The site on this PemK-like protein from Bacillota poses a mixed chemical problem. Greasy and aromatic side chains lie among acids and bases, spread over helices, strands and loops. A binder has to cover the oily parts without burying a charge that has no partner.

Target sequence: MDLEIGQVISARIRFNNFGLKSSSKHPYLIVGIDEELRTVEIAQLDSLQGKEYKAAMRCNKVIFCDEPIETVIDRDSYVQLDNTFRVELYDGLTRYRRQTDKLSEEKLKDVLKSYRSYHEVHHIDENKQVYMDRGEFENLQNT

The starting design, a 63-residue minibinder: MNYKDLPYKKEDLEEALNFLLEYKPRSKEGALIGLEMFLEYYEEKGNKRQIKRIKEYIEKVKQ

This is the structural model for those sequences.
Amino acid sequence: MDLEIGQVISARIRFNNFGLKSSSKHPYLIVGIDEELRTVEIAQLDSLQGKEYKAAMRCNKVIFCDEPIETVIDRDSYVQLDNTFRVELYDGLTRYRRQTDKLSEEKLKDVLKSYRSYHEVHHIDENKQVYMDRGEFENLQNT
Amino acid sequence: MNYKDLPYKKEDLEEALNFLLEYKPRSKEGALIGLEMFLEYYEEKGNKRQIKRIKEYIEKVKQ
């Protein structure tokens, strides 16, 4: 019942430290869980069709929904490696999972490799280094 | 869109270009945006051969 890397949550979040917030729920891939720091790191997912140029960018990683068929995405997608957020790890966070399944093992491994490689050589702007504690995160979901 | 976000390695650049041309069901608009990124990239590099190549792809996709 615990959160796992490779699951997808649907949530509203704060996008930056200027207070820009999402107006609707959006899917995020869990790319990291740090139990000692009590943090979950999530990366924004978006639909690929109509945004094919995004696949050309090194800050994005394509995830095809077929071969194998995925259950946590319903269409070809890309994960934004430069658009990641940290949320406090707490028991109730699991209720925002899209479902309990994970991205397939092969695709998850590939995404995590790309994620780690990207962050080894790129610095995320301080304005986009976002952390949301439980209180803020829950408030965003009820707004 | 920013051509500076394109991959650093030649092999990865070619893979991205091939994706824009071959992905199904790609949208014409999305492919053209991506090709314009490649055009800006090669114009910045001054690579006349690749500039010509990308312009030909752009015209082909417009048809």

All structures and outcomes here are computed predictions, and none comes from an experiment. At the outset, binder Phe19 and Tyr23 lie against target Leu48, Glu52 and Phe64, while the binder's opening loop hydrogen-bonds to target Arg58. Each variant is built on the best design so far, called the template, and compared with it.

## Positions 1 and 26

With methionine 1 to leucine and arginine 26 to lysine in place, the binder appears in the prediction to outbind the template. Met1 had no stable contact, whereas Leu1 rests on target Tyr53, a suitable partner for a greasy side chain. In the loop, Lys26 trades arginine's contact with target Glu52 for packing and a backbone hydrogen bond at target Gln49. Either edit could be responsible, and both enter the template.

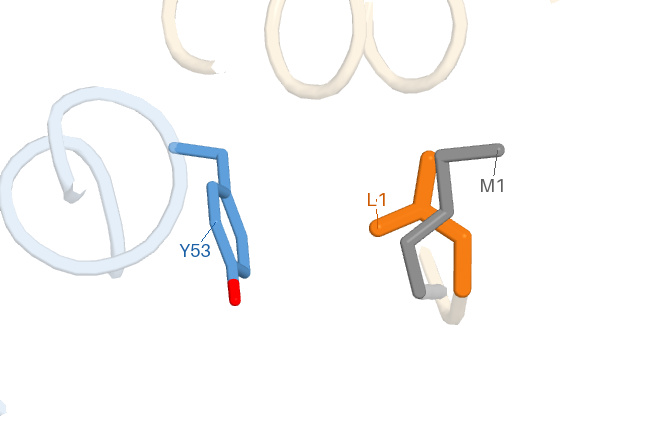
Methionine 1 to leucine beside target Tyr53, with the old side chain gray, the new one orange and the target blue. Each close-up shows one of several predicted models, with close polar atoms joined by dashes; only those that persist from model to model count as bonds in the text.

## Positions 1, 25 and 37

Carrying leucine 1 to methionine, proline 25 to lysine and methionine 37 to glutamine, the binder is predicted to attach less firmly. No reliable pose emerges. In the template, Leu1 meets target Tyr53, Pro25 meets target Glu52, and Met37 grazes the surface. Losing proline may loosen the loop, but the template stays without a clear culprit.

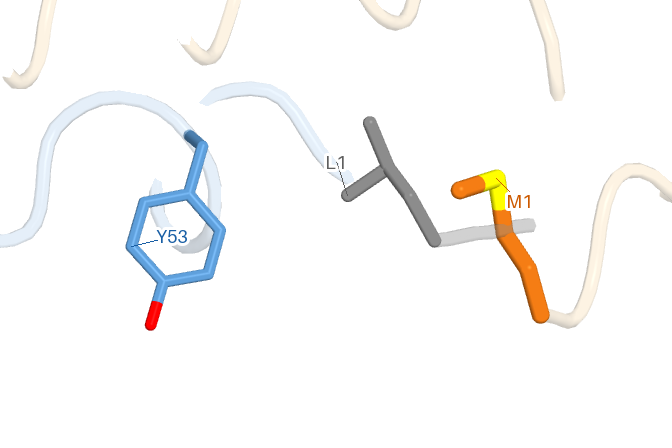
Leucine 1 to methionine, overlaid on the template's pose near target Tyr53.

## Positions 9 and 23

Given lysine 9 to leucine and tyrosine 23 to arginine, the binder is expected to bind far worse. Its placement becomes uncertain. Lys9 had no lasting contact, but Tyr23 lay against target Leu48, Glu52 and Phe64 and hydrogen-bonded to target Asp76. The pairing leaves each edit's effect unknown.

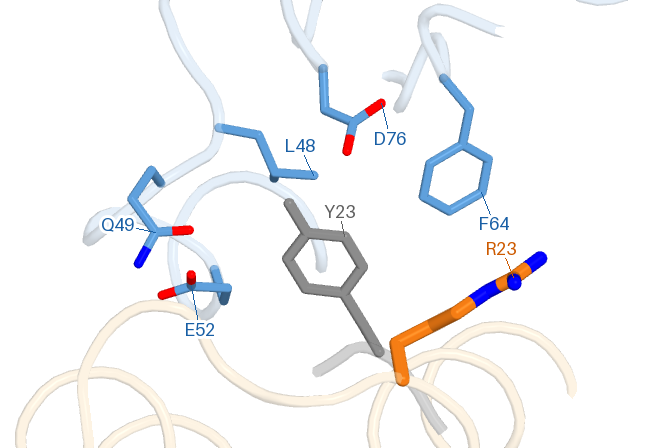
Tyrosine 23 to arginine, overlaid near target Leu48, Glu52, Phe64 and Asp76.

## Positions 31 and 38

With alanine 31 to arginine and phenylalanine 38 to tryptophan, predicted binding falls far below the template's. In the binder's second helix, Ala31 only brushed target Glu52, and Phe38 target Ala56. Larger side chains may crowd the interface or the fold, though there is no trustworthy pose to check.

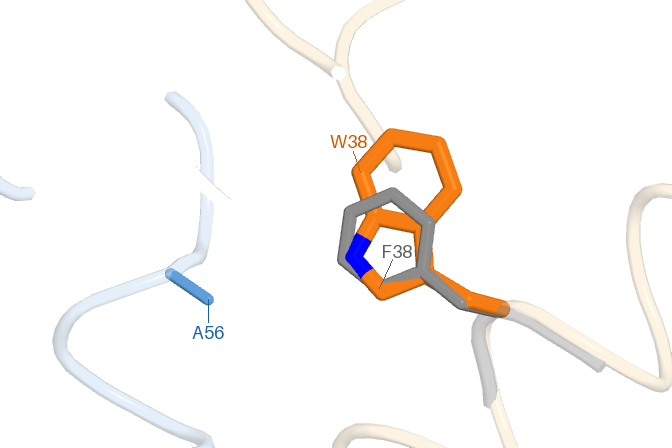
Phenylalanine 38 to tryptophan, overlaid near target Ala56.

## Positions 23 and 26

Carrying tyrosine 23 to leucine and lysine 26 to glutamate, the binder is modelled as attaching much less firmly, and its pose is unresolved. Leucine cannot make tyrosine's side-chain hydrogen bond to target Asp76. Glutamate brings a negative charge near target Glu52, which may repel it.

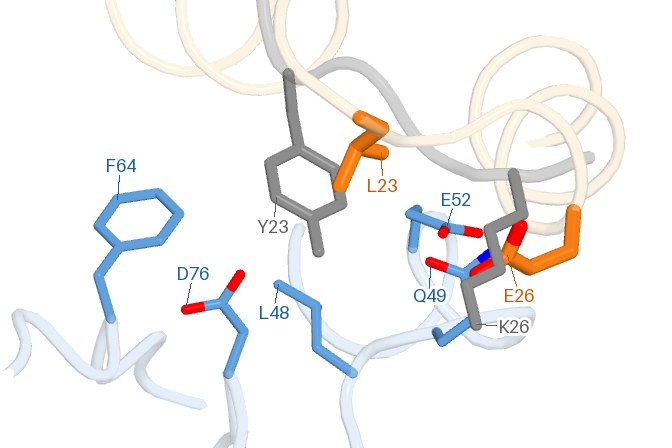
Tyrosine 23 to leucine and lysine 26 to glutamate, overlaid near target Gln49, Glu52, Phe64 and Asp76.

## Positions 19 and 30

If the binder is given phenylalanine 19 to lysine and glycine 30 to arginine, it is predicted to bind far worse. No dependable pose remains. Phe19, in the first helix, covered a largely greasy patch including target Leu48, Ala55, Val62 and Phe64, an awkward home for a charge. Gly30 made a backbone hydrogen bond with target Tyr53, where arginine may not fit.

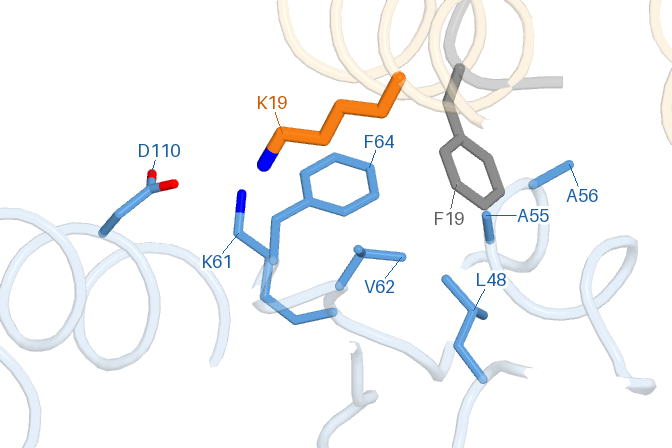
Phenylalanine 19 to lysine among target Leu48, Ala55, Val62 and Phe64.

## Positions 1 and 26 again

With leucine 1 to methionine and lysine 26 to glutamate, the modelled binder badly underperforms the template and has no settled pose. The edits disturb residues that touched target Tyr53 and Gln49. Repulsion from target Glu52 is again plausible, but the effect of Met1 cannot be separated from it.

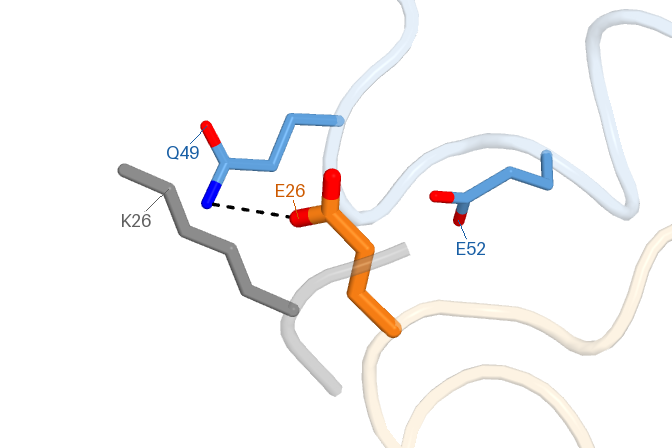
Lysine 26 to glutamate beside target Gln49 and Glu52.

## Leucines at 23 and 26

Carrying tyrosine 23 to leucine and lysine 26 to leucine, the binder is expected to hold on far more weakly. The pose is again uncertain, this time without an added acid. Losing Tyr23's bond to target Asp76 may matter, as may putting a greasy residue beside polar target Gln49.

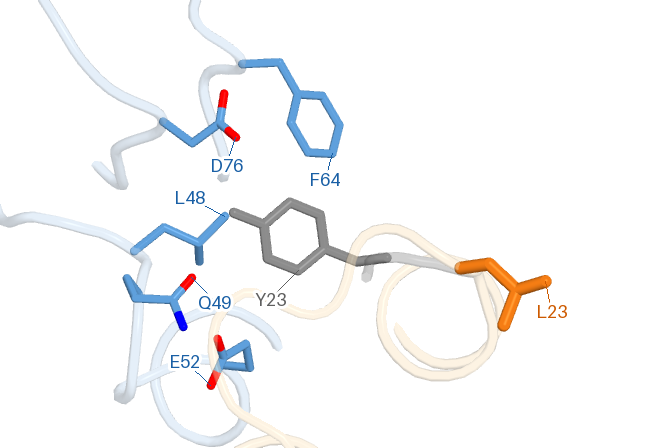
Tyrosine 23 to leucine, overlaid near target Leu48, Glu52, Phe64 and Asp76.

## Positions 6 and 30

Give the binder leucine 6 to tyrosine and glycine 30 to serine, and predicted binding is far worse. Both original residues hydrogen-bonded through their backbones, Leu6 to target Arg58 and Gly30 to target Tyr53. Extra bulk could prevent such close approaches, but no credible pose confirms this.

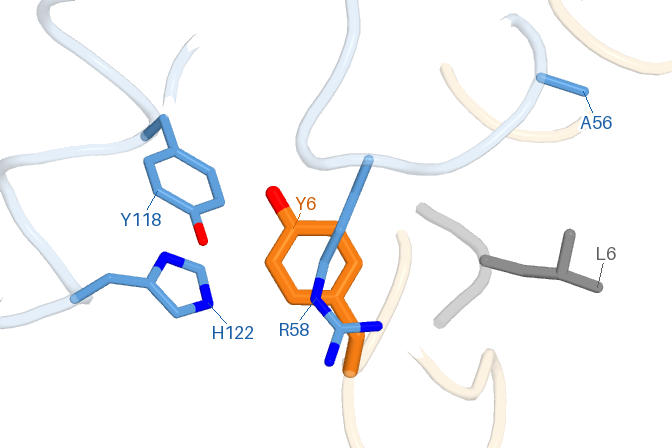
Leucine 6 to tyrosine, overlaid near target Ala56, Arg58, Tyr118 and His122.

## Positions 18 and 23

With asparagine 18 to lysine and tyrosine 23 to arginine, the binder is predicted to outbind the template. Asn18 had no regular partner, while Lys18 lies on target Phe64 and forms a salt bridge with target Glu67. Arg23 gives up tyrosine's contacts with target Leu48 and Glu52, keeps Phe64, and pairs with target Asp66 and Asp76. Binder Asp12 also gains a salt bridge to target Lys61.

Long basic side chains seem to suit this edge, offering carbon to the ring and charge to the acids. Arg23 fared poorly alongside Leu9 earlier, so its value appears to depend on context. Both edits join the template.

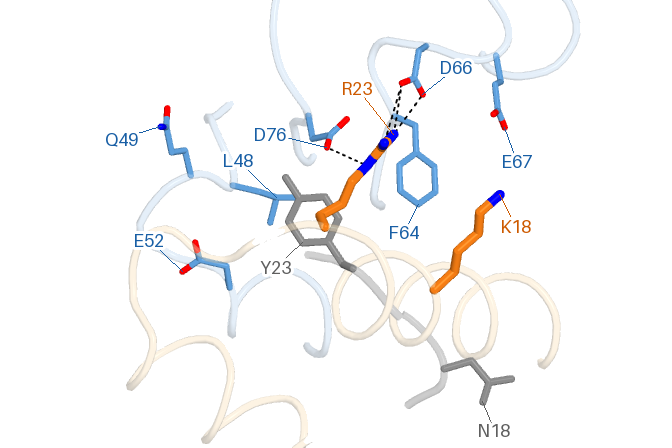
Tyrosine 23 to arginine and asparagine 18 to lysine near target Phe64, Asp66, Glu67 and Asp76.

## Positions 1 and 8

Carrying leucine 1 to methionine and tyrosine 8 to threonine, the binder is predicted to attach far less firmly, with no reliable placement. Leu1 now touches target Tyr53 and Met57, and Tyr8 both packs against and hydrogen-bonds to target Arg58 and His122. Threonine is probably too short to do the same.

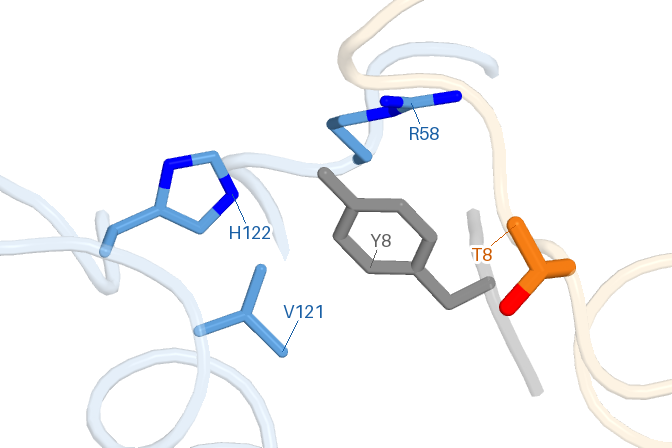
Tyrosine 8 to threonine, overlaid near target Arg58, Val121 and His122.

## Positions 8 and 22

Given tyrosine 8 to threonine and glutamate 22 to lysine, the binder is expected to bind much worse. The pose is unresolved. Glu22 had no steady partner, so uncompensated loss of Tyr8's hold on target Arg58 and His122 is a plausible cause.

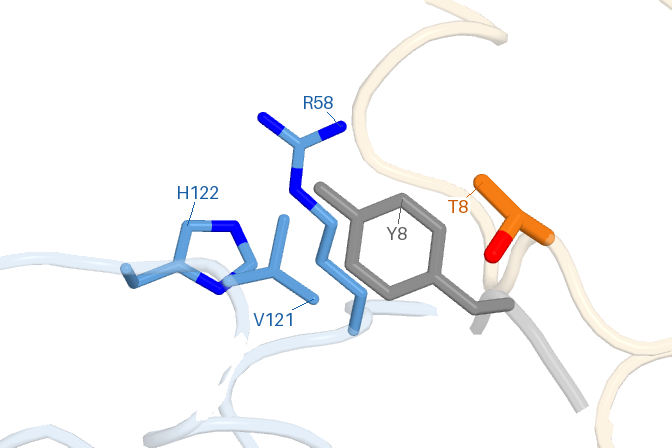
Tyrosine 8 to threonine beside target Arg58, Val121 and His122.

## Positions 1 and 9

With leucine 1 to methionine and lysine 9 to leucine, the binder lags far behind the template in predicted binding and finds no convincing pose. Lys9 only skimmed target Lys113 and Ser117. Every variant restoring Met1 has fared worse, suggesting that Leu1's fit on target Tyr53 matters, though that edit never comes alone.

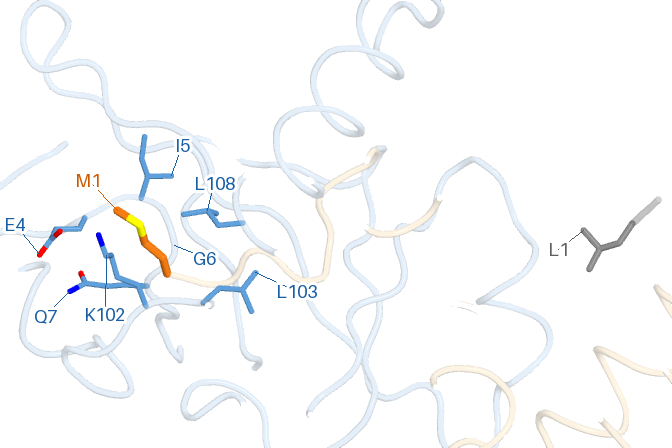
Leucine 1 to methionine, overlaid on the template's pose, with target Glu4, Ile5, Leu103 and Leu108 among the residues drawn.

## Positions 8, 9 and 22

Carrying tyrosine 8 to threonine, lysine 9 to leucine and glutamate 22 to lysine, the binder is predicted to attach far more firmly. Thr8 keeps only a glancing contact with target Arg58, and Lys22 has no steady partner. Leu9, however, settles against target Lys113, Ser114 and Ser117, plausibly replacing like-charge repulsion with packing along this helix.

The same variant without Leu9 did far worse, so leucine makes the difference in this background. Yet it did not help in either variant that kept Tyr8. Perhaps the smaller Thr8 lets the loop shift into place. All three edits enter the template.

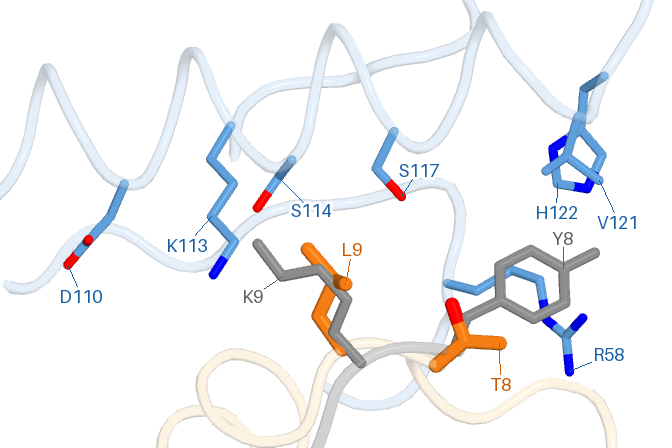
Lysine 9 to leucine and tyrosine 8 to threonine near target Arg58, Lys113, Ser114 and Ser117.

## Positions 9 and 27

If the binder is given leucine 9 to alanine and serine 27 to phenylalanine, it is expected to bind far worse. Its pose becomes doubtful. Alanine probably cannot reach the helix around target Lys113. Ser27 sat against target Gly50 with a backbone hydrogen bond to target Glu52, perhaps too close for a ring.

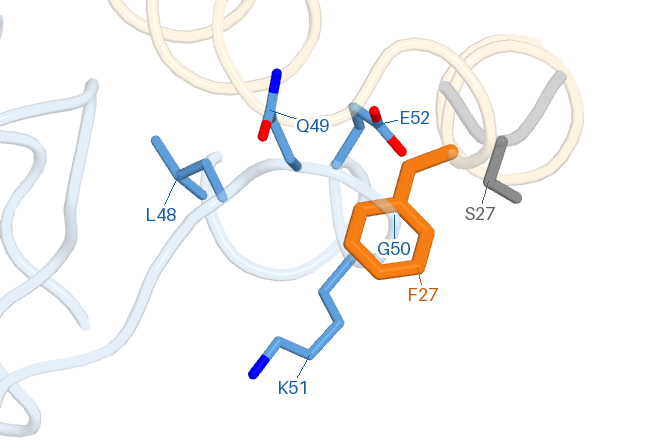
Serine 27 to phenylalanine, overlaid near target Gln49, Gly50, Lys51 and Glu52.

## Positions 15 and 19

With glutamate 15 to tryptophan and phenylalanine 19 to asparagine, the modelled binder falls far short of the template and lacks a dependable pose. Tryptophan removes an acid close to target Asp110, but also its salt bridge to target Lys61. Asparagine, like lysine earlier, seems a poor substitute for Phe19 against target Leu48, Ala55 and Phe64.

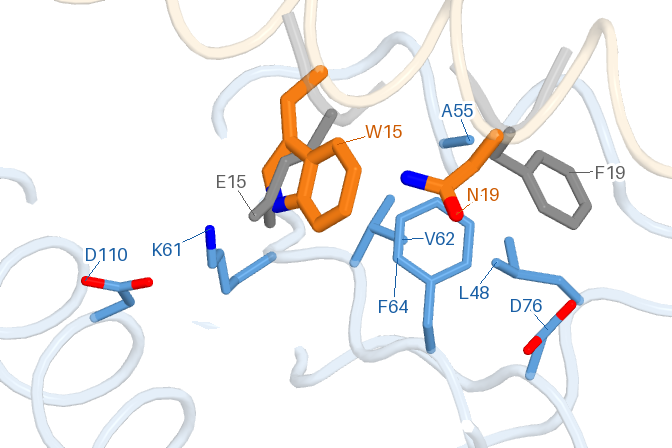
Phenylalanine 19 to asparagine and glutamate 15 to tryptophan, overlaid near target Leu48, Lys61, Phe64 and Asp110.

## Positions 5 and 26

Carrying aspartate 5 to alanine and lysine 26 to phenylalanine, the binder is predicted to attach much less firmly. Ala5 keeps the backbone bond to target Arg58, and Phe26 still meets target Gln49, Gly50 and Glu52, so local contacts do not explain it. Elsewhere, binder Arg23 loses target Phe64, Asp66 and Asp76, and binder Lys22 takes over Asp76. That rearrangement may be the cost.

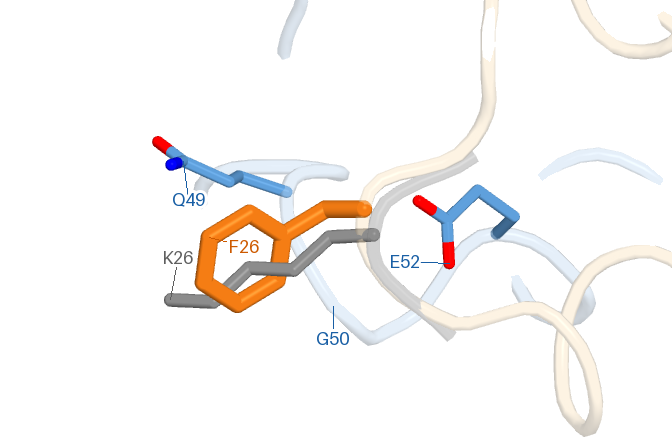
Lysine 26 to phenylalanine beside target Gln49, Gly50 and Glu52.

## Positions 5, 18 and 23

Given aspartate 5 to alanine, lysine 18 to leucine and arginine 23 to lysine, the binder is expected to bind far worse. Ala5 again keeps its backbone bond. Leu18 and Lys23 still touch target Phe64, and Lys23 pairs with target Asp76, but the salt bridges to target Glu67 and Asp66 disappear. Those losses may explain the drop, although removing Asp5's charge near target Arg58 could contribute.

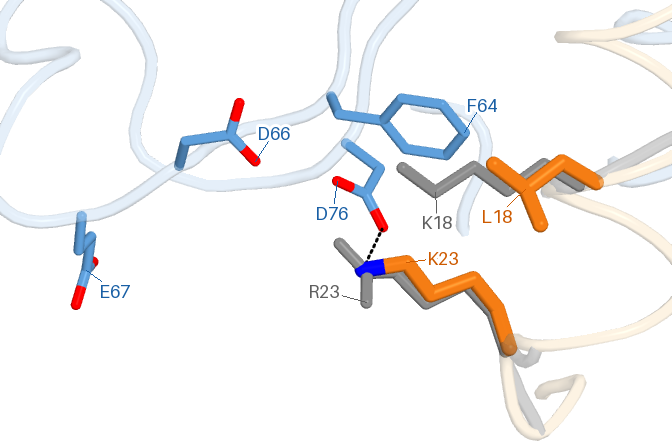
Arginine 23 to lysine and lysine 18 to leucine near target Phe64, Asp66, Glu67 and Asp76.

## What the target asks for

The best design carries Leu1, Thr8, Leu9, Lys18, Lys22, Arg23 and Lys26. It has a confidently modelled interface and is predicted to bind far better than the start.

Its sequence: LNYKDLPTLKEDLEEALKFLLKRKPKSKEGALIGLEMFLEYYEEKGNKRQIKRIKEYIEKVKQ

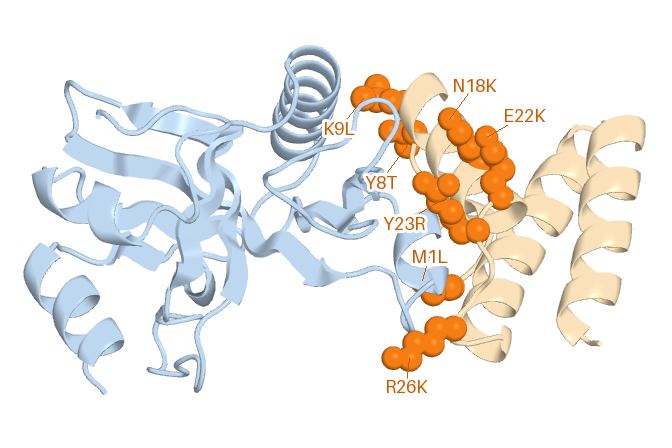
The final complex, with the target pale blue, the binder pale orange and side chains changed from the start as orange spheres.

The predictions favor a greasy center with matched charges around it. On the binder, that means Phe19 over target Leu48, Ala55 and Phe64, and Leu1 on target Tyr53 and Met57. Leu9 suits the helix around target Lys113 when accompanied by Thr8 and Lys22. Long bases, Lys18 and Arg23, reach target Glu67, Asp66 and Asp76, while the acids Glu11, Asp12 and Glu15 answer target Lys113 and Lys61. Backbone hydrogen bonds fasten the opening loop to target Arg58, and Lys26, Ser27 and Gly30 to target Glu52 and Tyr53.

The predictions argue against polar residues at binder position 19, acidic or greasy ones at 26, added bulk at 27 or 30, and giving up salt bridges to the target's acidic edge. These warnings all come from combined edits, and an edit that disappoints in one combination can belong in another.